Interviewer: An arginine at the end of a helix marks this site on NosL, a copper chaperone from Campylobacterota. The binder is a nanobody, numbered sequentially rather than by an antibody scheme.

Target: MKSFNLLLILAISFFTACNSTQHSGAKEPQSDSRVCPKCHMELDKSNAHSASIVKNNSLYYFDDIGCLILWSHENKLDAKSAKVFTKDSARYIDATKAHYKIGEKTPMSYGFVAFENSIEETIDFDEVRIKMLRGEHMANPKIRKQILGY

Starting nanobody: EVQLVESGGGLVQPGGSLRLSCAASGFTFSDYAMGWFRQAPGQEREFVALITGWIDFSDYSDSARGRFTISRDNAKNTVYLQMNSLKPEDTGVYFCAAAEYSAGTYDDSYDYWGQGTQVTVSS

Predicted starting complex, target first:
Amino acid sequence: MKSFNLLLILAISFFTACNSTQHSGAKEPQSDSRVCPKCHMELDKSNAHSASIVKNNSLYYFDDIGCLILWSHENKLDAKSAKVFTKDSARYIDATKAHYKIGEKTPMSYGFVAFENSIEETIDFDEVRIKMLRGEHMANPKIRKQILGY
Amino acid sequence: EVQLVESGGGLVQPGGSLRLSCAASGFTFSDYAMGWFRQAPGQEREFVALITGWIDFSDYSDSARGRFTISRDNAKNTVYLQMNSLKPEDTGVYFCAAAEYSAGTYDDSYDYWGQGTQVTVSS
């Protein structure tokens, strides 16, 4: 007379198997990804020319300062919160505190390079941002010719 | 053959409005940035506004900012300049220009030019 109750207990145990599909590694943000989300290229091991920004508590790296600017604009993110890797001090600093030159070879050919110390003929981050959005960078053949003189 | 054809110029009183249009043909419109420049008699041609084709970005000269709005309609291959709060110093010939890759604020950044439309702001 009690055999029907044992079958009901066995049916409940099927729902516990769904917990074995728990995702792993979801707790850590994208802080260790070295693939640029804009151009899909991996960063150089030296971090040269690179930048980073936090979006939604995730850290994103970019192989070129220009990629950071374009990606931030497309994602409606304020690029002023970014960090940039400096050529002279070889470390990440706030993008708004760096000084920039255009004319150097960079991974995506945009040509902007960050310096921690002020040197002659540098521009600020706001000007780099506007130039990138205008297409006034060295990936443009006309602009590259204007800057390099050939 | 590339063509840029401006229209919408005319005579308007100070404080008035005009909308300029530039119809483009002969290139893939969405790949080009578009610009507006103006030239008063005896003056150099000066930048007014630009709009890119590859990203959602527009920029203005200091004299245009807050009064003029550039826009584009890629389905119609047309760029517009809405000019509000017009002043006598806005008088001149307005040129549409097009550039592949870059839309800088200098004349030599642009590959193609229209013939211009006259805007006259006078009481």

How do they meet?

Designer: Every structure and binding outcome here is a computed prediction, with nothing measured. That arginine, target R134, forms a salt bridge with binder D59 in CDR2 and a backbone hydrogen bond with A103 in CDR3. Binder I55 and F57 lie against the target's helices, while binder D111 pairs with target K142. Each trial is compared with the reference, the best design so far.

Interviewer: Is binding stronger or weaker with S102G?

Designer: Stronger, as predicted, so this becomes the reference. Both residues only graze the target around R134, G135 and N140, so contacts don't explain the gain. Glycine may let CDR3 bend more comfortably.

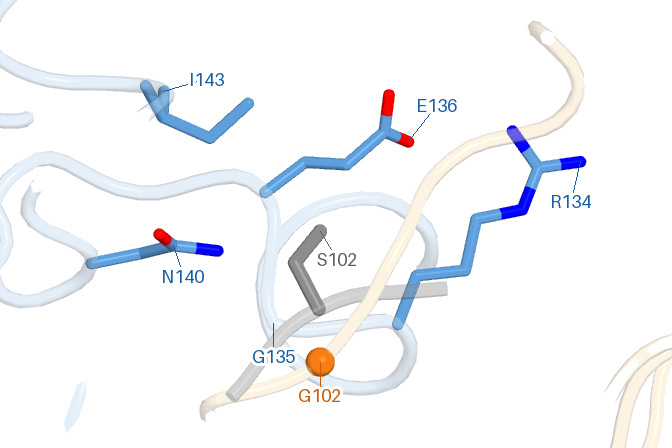
S102G, with the old side chain gray, the new residue orange, and target R134, G135, E136, N140 and I143 blue. Throughout, dashed lines are the polar contacts of just the one model drawn; the discussion ignores those that don't recur across predictions.

Interviewer: Does Y106N loosen the hold on the target?

Designer: No, the modelled hold is about the same. Neither residue makes a consistent target contact from this CDR3 position. The reference keeps tyrosine.

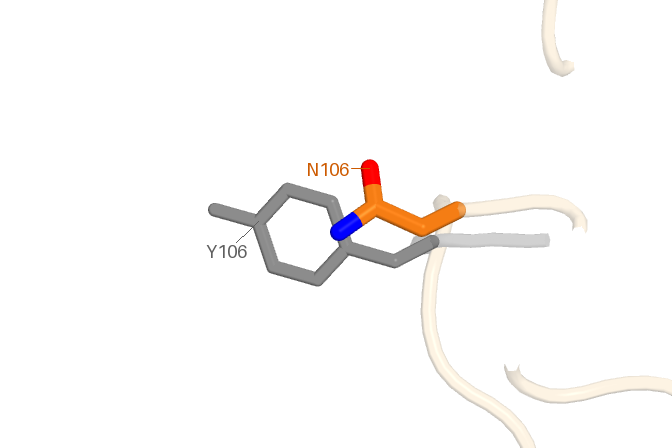
Y106N, with no target residue close enough to draw.

Interviewer: What is the net effect of D111E?

Designer: A predicted loss in binding, so aspartate stays. Both acids form the salt bridge with target K142. Glutamate's extra carbon may suit the spacing less well, even though its charge matches.

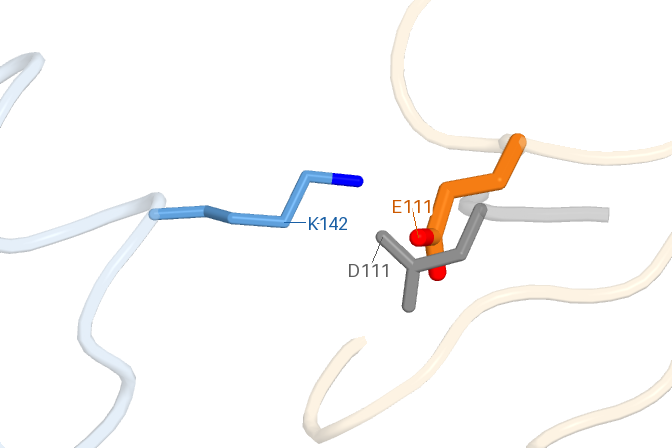
D111E beside target K142.

Interviewer: Does A103D give better affinity than the reference?

Designer: No, computed affinity is poorer, and alanine stays. Aspartate rests against target I143, but the backbone hydrogen bond to R134 is lost. A larger side chain may push the loop out of place.

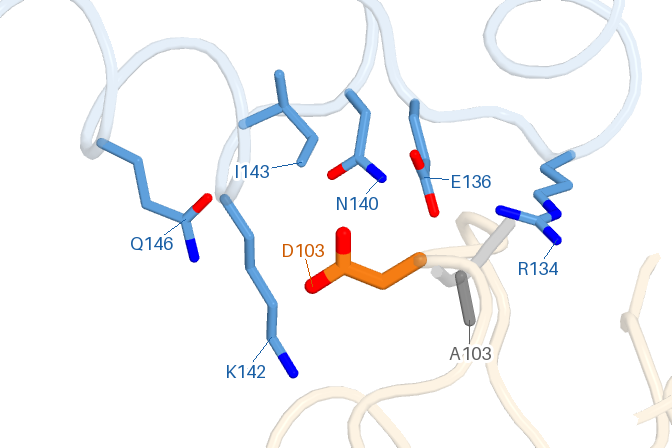
A103D among target R134, E136, N140, K142, I143 and Q146.

Interviewer: Stronger or weaker for Y101I+D111T?

Designer: Predicted binding is far weaker, and neither is kept. In the reference, CDR3's Y101 lies against target N140 and P141, and binder D111 pairs with target K142. The variant cannot be placed reliably. Losing the ring, the charge or both could be responsible.

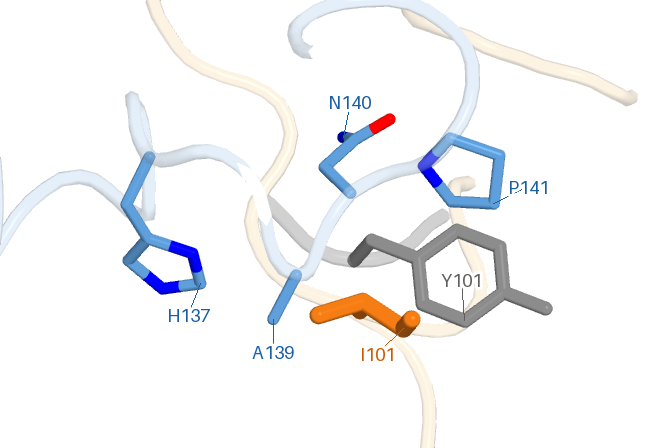
Y101I near target H137, A139, N140 and P141.

Interviewer: Does I55L+T105S reduce the hold?

Designer: Yes, the predicted hold is reduced, so the reference stands. Binder I55 fits against target L70, H73 and E74, whereas leucine, branched differently, only skims that surface. In CDR3, serine turns threonine's faint contact with target E136 into a backbone hydrogen bond, and binder D108 gains a hydrogen bond to target Q146. Lost packing may outweigh those bonds, but the mutations aren't separated.

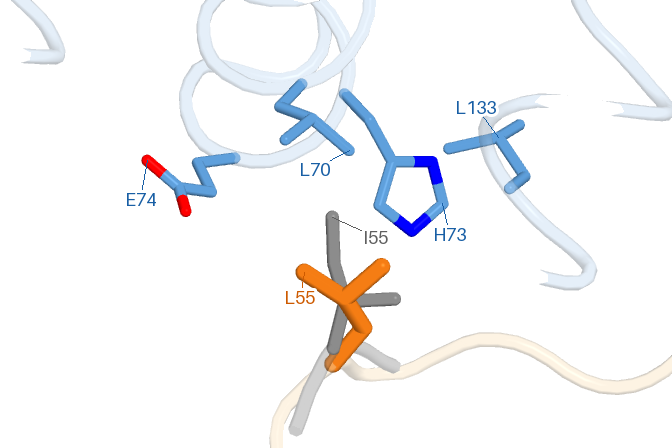
I55L beside target L70, H73, E74 and L133.

Interviewer: What does Y106N+S109L do to binding overall?

Designer: It brings a predicted gain, and both mutations enter the reference. CDR3's S109 only brushes target K142, while leucine makes a backbone hydrogen bond to it and nestles against target I143. Since Y106N alone changes little, the credit probably goes to S109L, which gives that isoleucine a nonpolar partner.

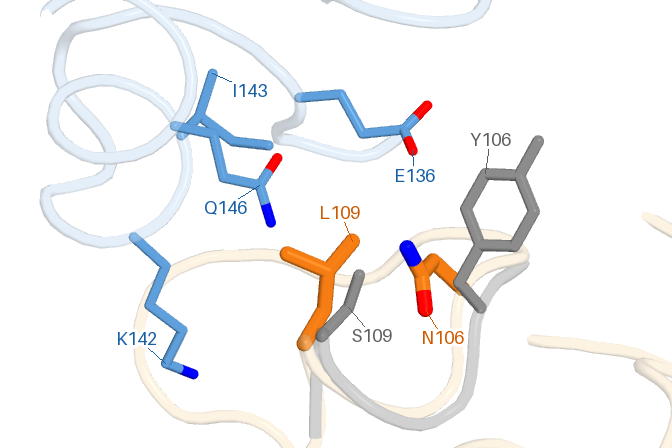
Y106N+S109L with target E136, K142, I143 and Q146.

Interviewer: Does F57Q+Y101R improve affinity?

Designer: No, expected affinity is far poorer, and both are dropped. The reference sets F57 against target H73, L133 and R134, and its Y101 against target N140 and P141. With both rings replaced by flexible polar chains, no dependable binding arrangement emerges. Lost aromatic packing is a plausible cause, at either position or both.

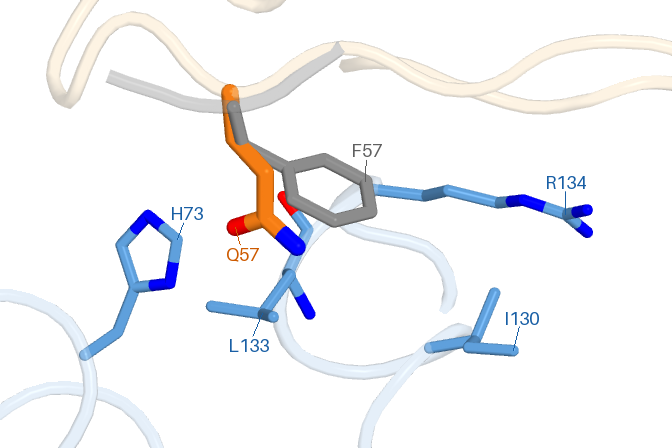
F57Q, overlaid on the reference's pose, with target H73, I130, L133 and R134.

Interviewer: Which word fits Y101W+T105I, stronger or weaker?

Designer: Neither; predicted binding is about equal, so the reference is unchanged. Tryptophan covers target N140 and P141 as tyrosine does, suggesting either flat ring suits the proline. Isoleucine, like threonine, hardly reaches target R134 and E136.

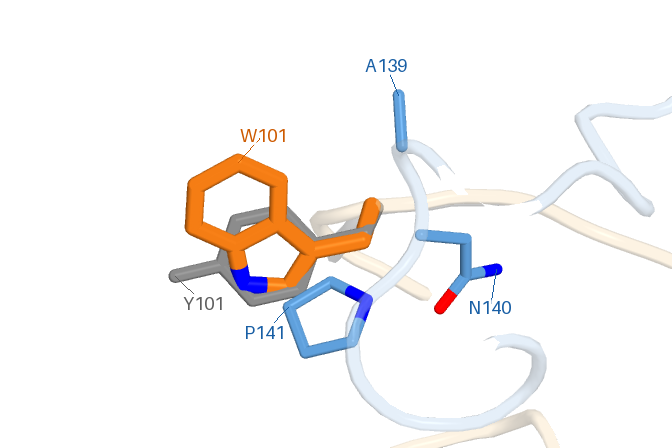
Y101W beside target A139, N140 and P141.

Interviewer: Does L50E+T105E weaken the grip?

Designer: Yes, greatly in the prediction, and the pair is set aside. CDR2's L50 leans on target R134 in the reference, while binder T105 is peripheral. The variant has no trustworthy placement, although acids might seem natural partners for arginine.

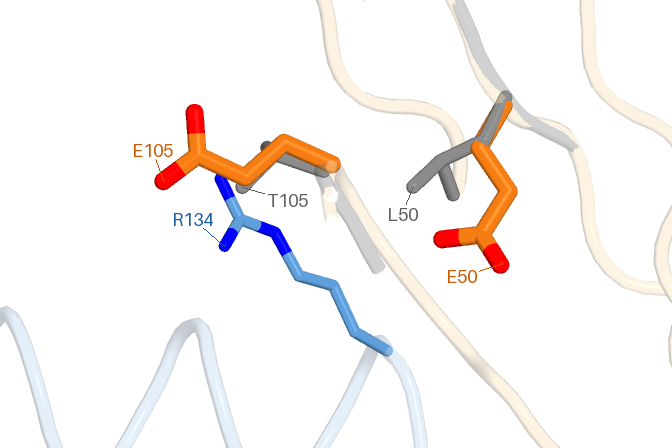
L50E+T105E, overlaid on the reference's pose, with target R134.

Interviewer: And the net effect of T105E alone?

Designer: Essentially none on computed binding, so threonine stays. Glutamate turns a glancing contact into packing and a salt bridge with target R134, perhaps gaining only what it pays to shed water. This points to L50E as the main problem in the previous trial. Arginine has a hydrocarbon stem as well as a charge, which may be why leucine suits it.

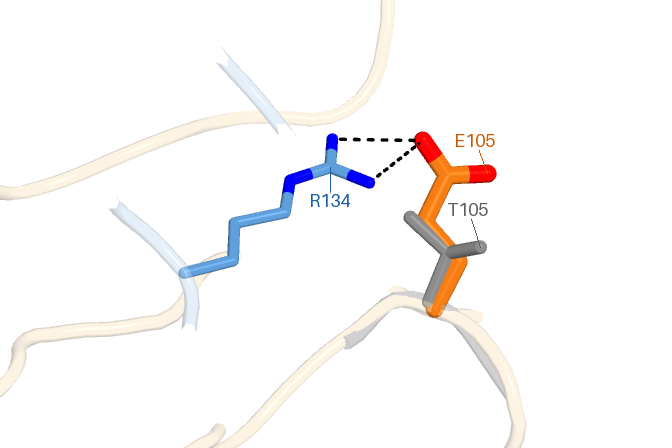
T105E beside target R134.

Interviewer: Is affinity better with D59E+A103K?

Designer: No, it is predicted to be far poorer, and neither is carried forward. Both original residues engage target R134, through the salt bridge and the backbone hydrogen bond, and the variant finds no convincing position. A longer acid could misalign the bridge, or lysine could crowd or repel the arginine; this trial can't tell which.

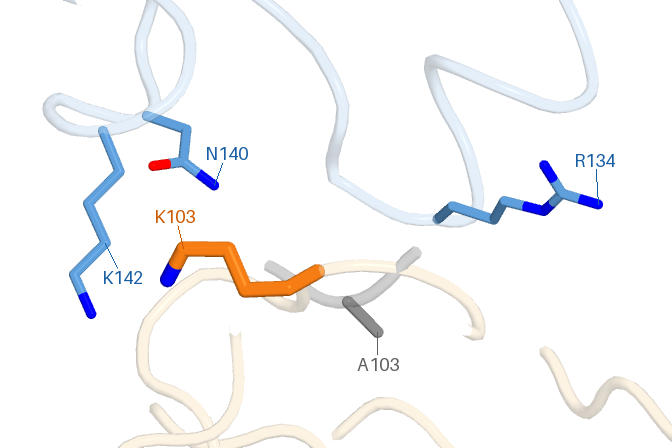
A103K near target R134, N140 and K142.

Interviewer: Is T52M a stronger or weaker binder?

Designer: Stronger in the prediction, and it becomes the reference. Threonine in CDR2 scarcely meets target L133 and R134, whereas the longer methionine settles against R134. Binder I55 also shifts its packing from target L70, H73 and E74 to L133. The gain may come from covering the arginine better, from that rearrangement, or both.

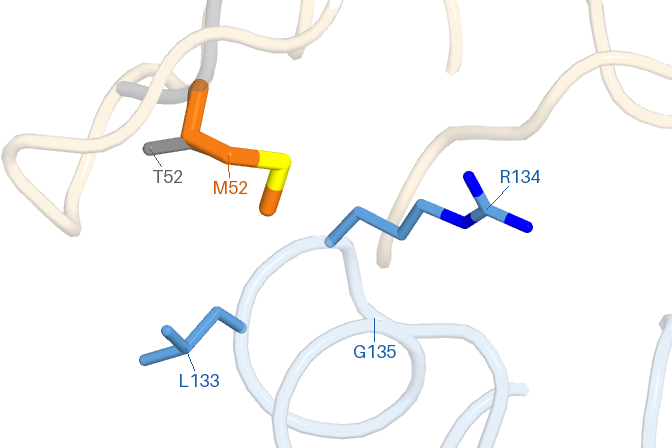
T52M with target L133, R134 and G135.

Interviewer: Does Y101W by itself reduce the hold?

Designer: No, the expected hold is about the same. Tryptophan preserves the packing against target N140 and P141 and adds a backbone hydrogen bond to N140, with no evident benefit. Tyrosine remains.

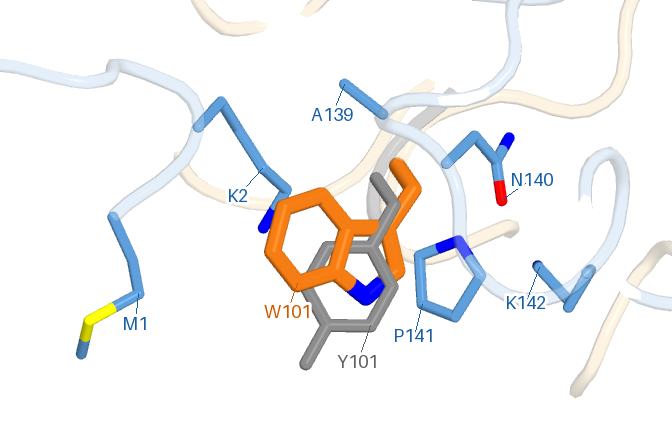
Y101W with target residues including A139, N140, P141 and K142.

Interviewer: What is the net result of L50K+T105D?

Designer: A large predicted loss in binding, so both are left out. Binder L50 rests on target R134 in the reference and T105 only grazes it; the variant's placement is uncertain. Both trials that charge position 50 fare badly, which suggests it needs a nonpolar residue, though T105D isn't tested alone.

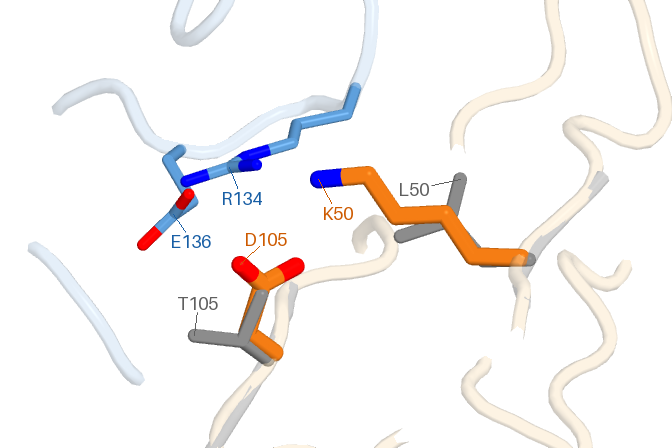
L50K+T105D, overlaid on the reference's pose, with target R134 and E136.

Interviewer: Does A103Q beat the reference on affinity?

Designer: No, modelled affinity is far poorer, and alanine stays. The backbone hydrogen bond to target R134 survives, but binder E100 loses its backbone hydrogen bond to target K142, while binder G102 gains one to target N140. As with aspartate, extra bulk seems to disturb how CDR3 sits.

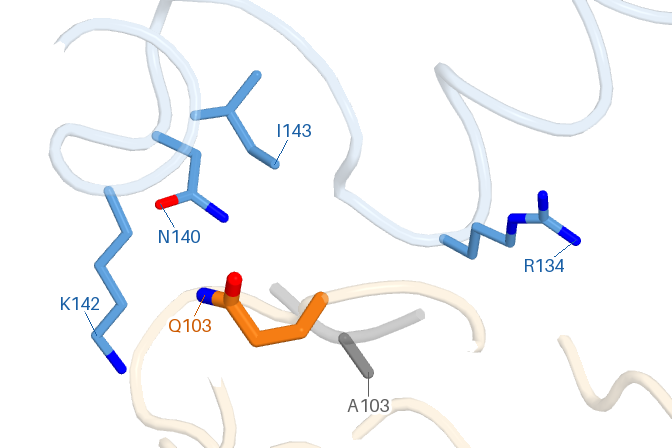
A103Q among target R134, N140, K142 and I143.

Interviewer: Which design ranks highest overall?

Designer: The one carrying T52M+S102G+Y106N+S109L. Its predicted binding is far better than the start's, and its interface is modelled with confidence.

Its sequence: EVQLVESGGGLVQPGGSLRLSCAASGFTFSDYAMGWFRQAPGQEREFVALIMGWIDFSDYSDSARGRFTISRDNAKNTVYLQMNSLKPEDTGVYFCAAAEYGAGTNDDLYDYWGQGTQVTVSS

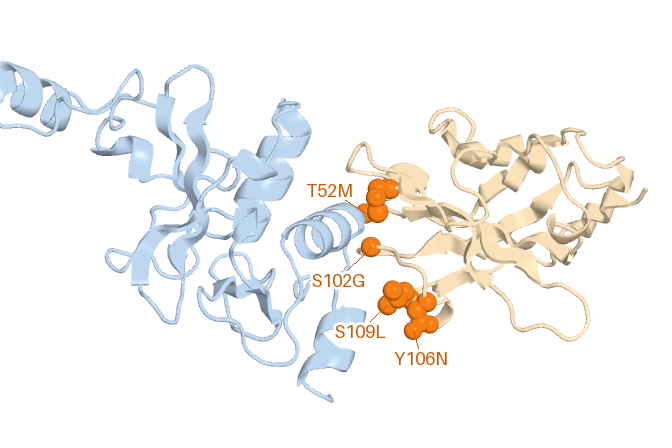
The final complex, with the target pale blue, the binder pale orange, and side chains that differ from the start as orange spheres.

Interviewer: What does this target want from a binder?

Designer: The predictions favor surrounding target R134 with nonpolar side chains from binder L50, M52 and F57, a salt bridge from D59, and a backbone hydrogen bond from a small A103. Alongside, binder I55 and F57 cover target L133, and binder D56 makes a backbone hydrogen bond to target H73.

Along target N140 to I143, they favor an aromatic ring at binder position 101, leucine at 109, the short acid D111 and a backbone hydrogen bond from E100, with glycine at 102. Binder positions 105 and 106 appear more tolerant.

They argue against enlarging binder A103, lengthening D111 or charging position 50, and, from paired mutations only, against giving up the rings at 57 and 101. An added hydrogen bond or salt bridge does not by itself mean better predicted binding.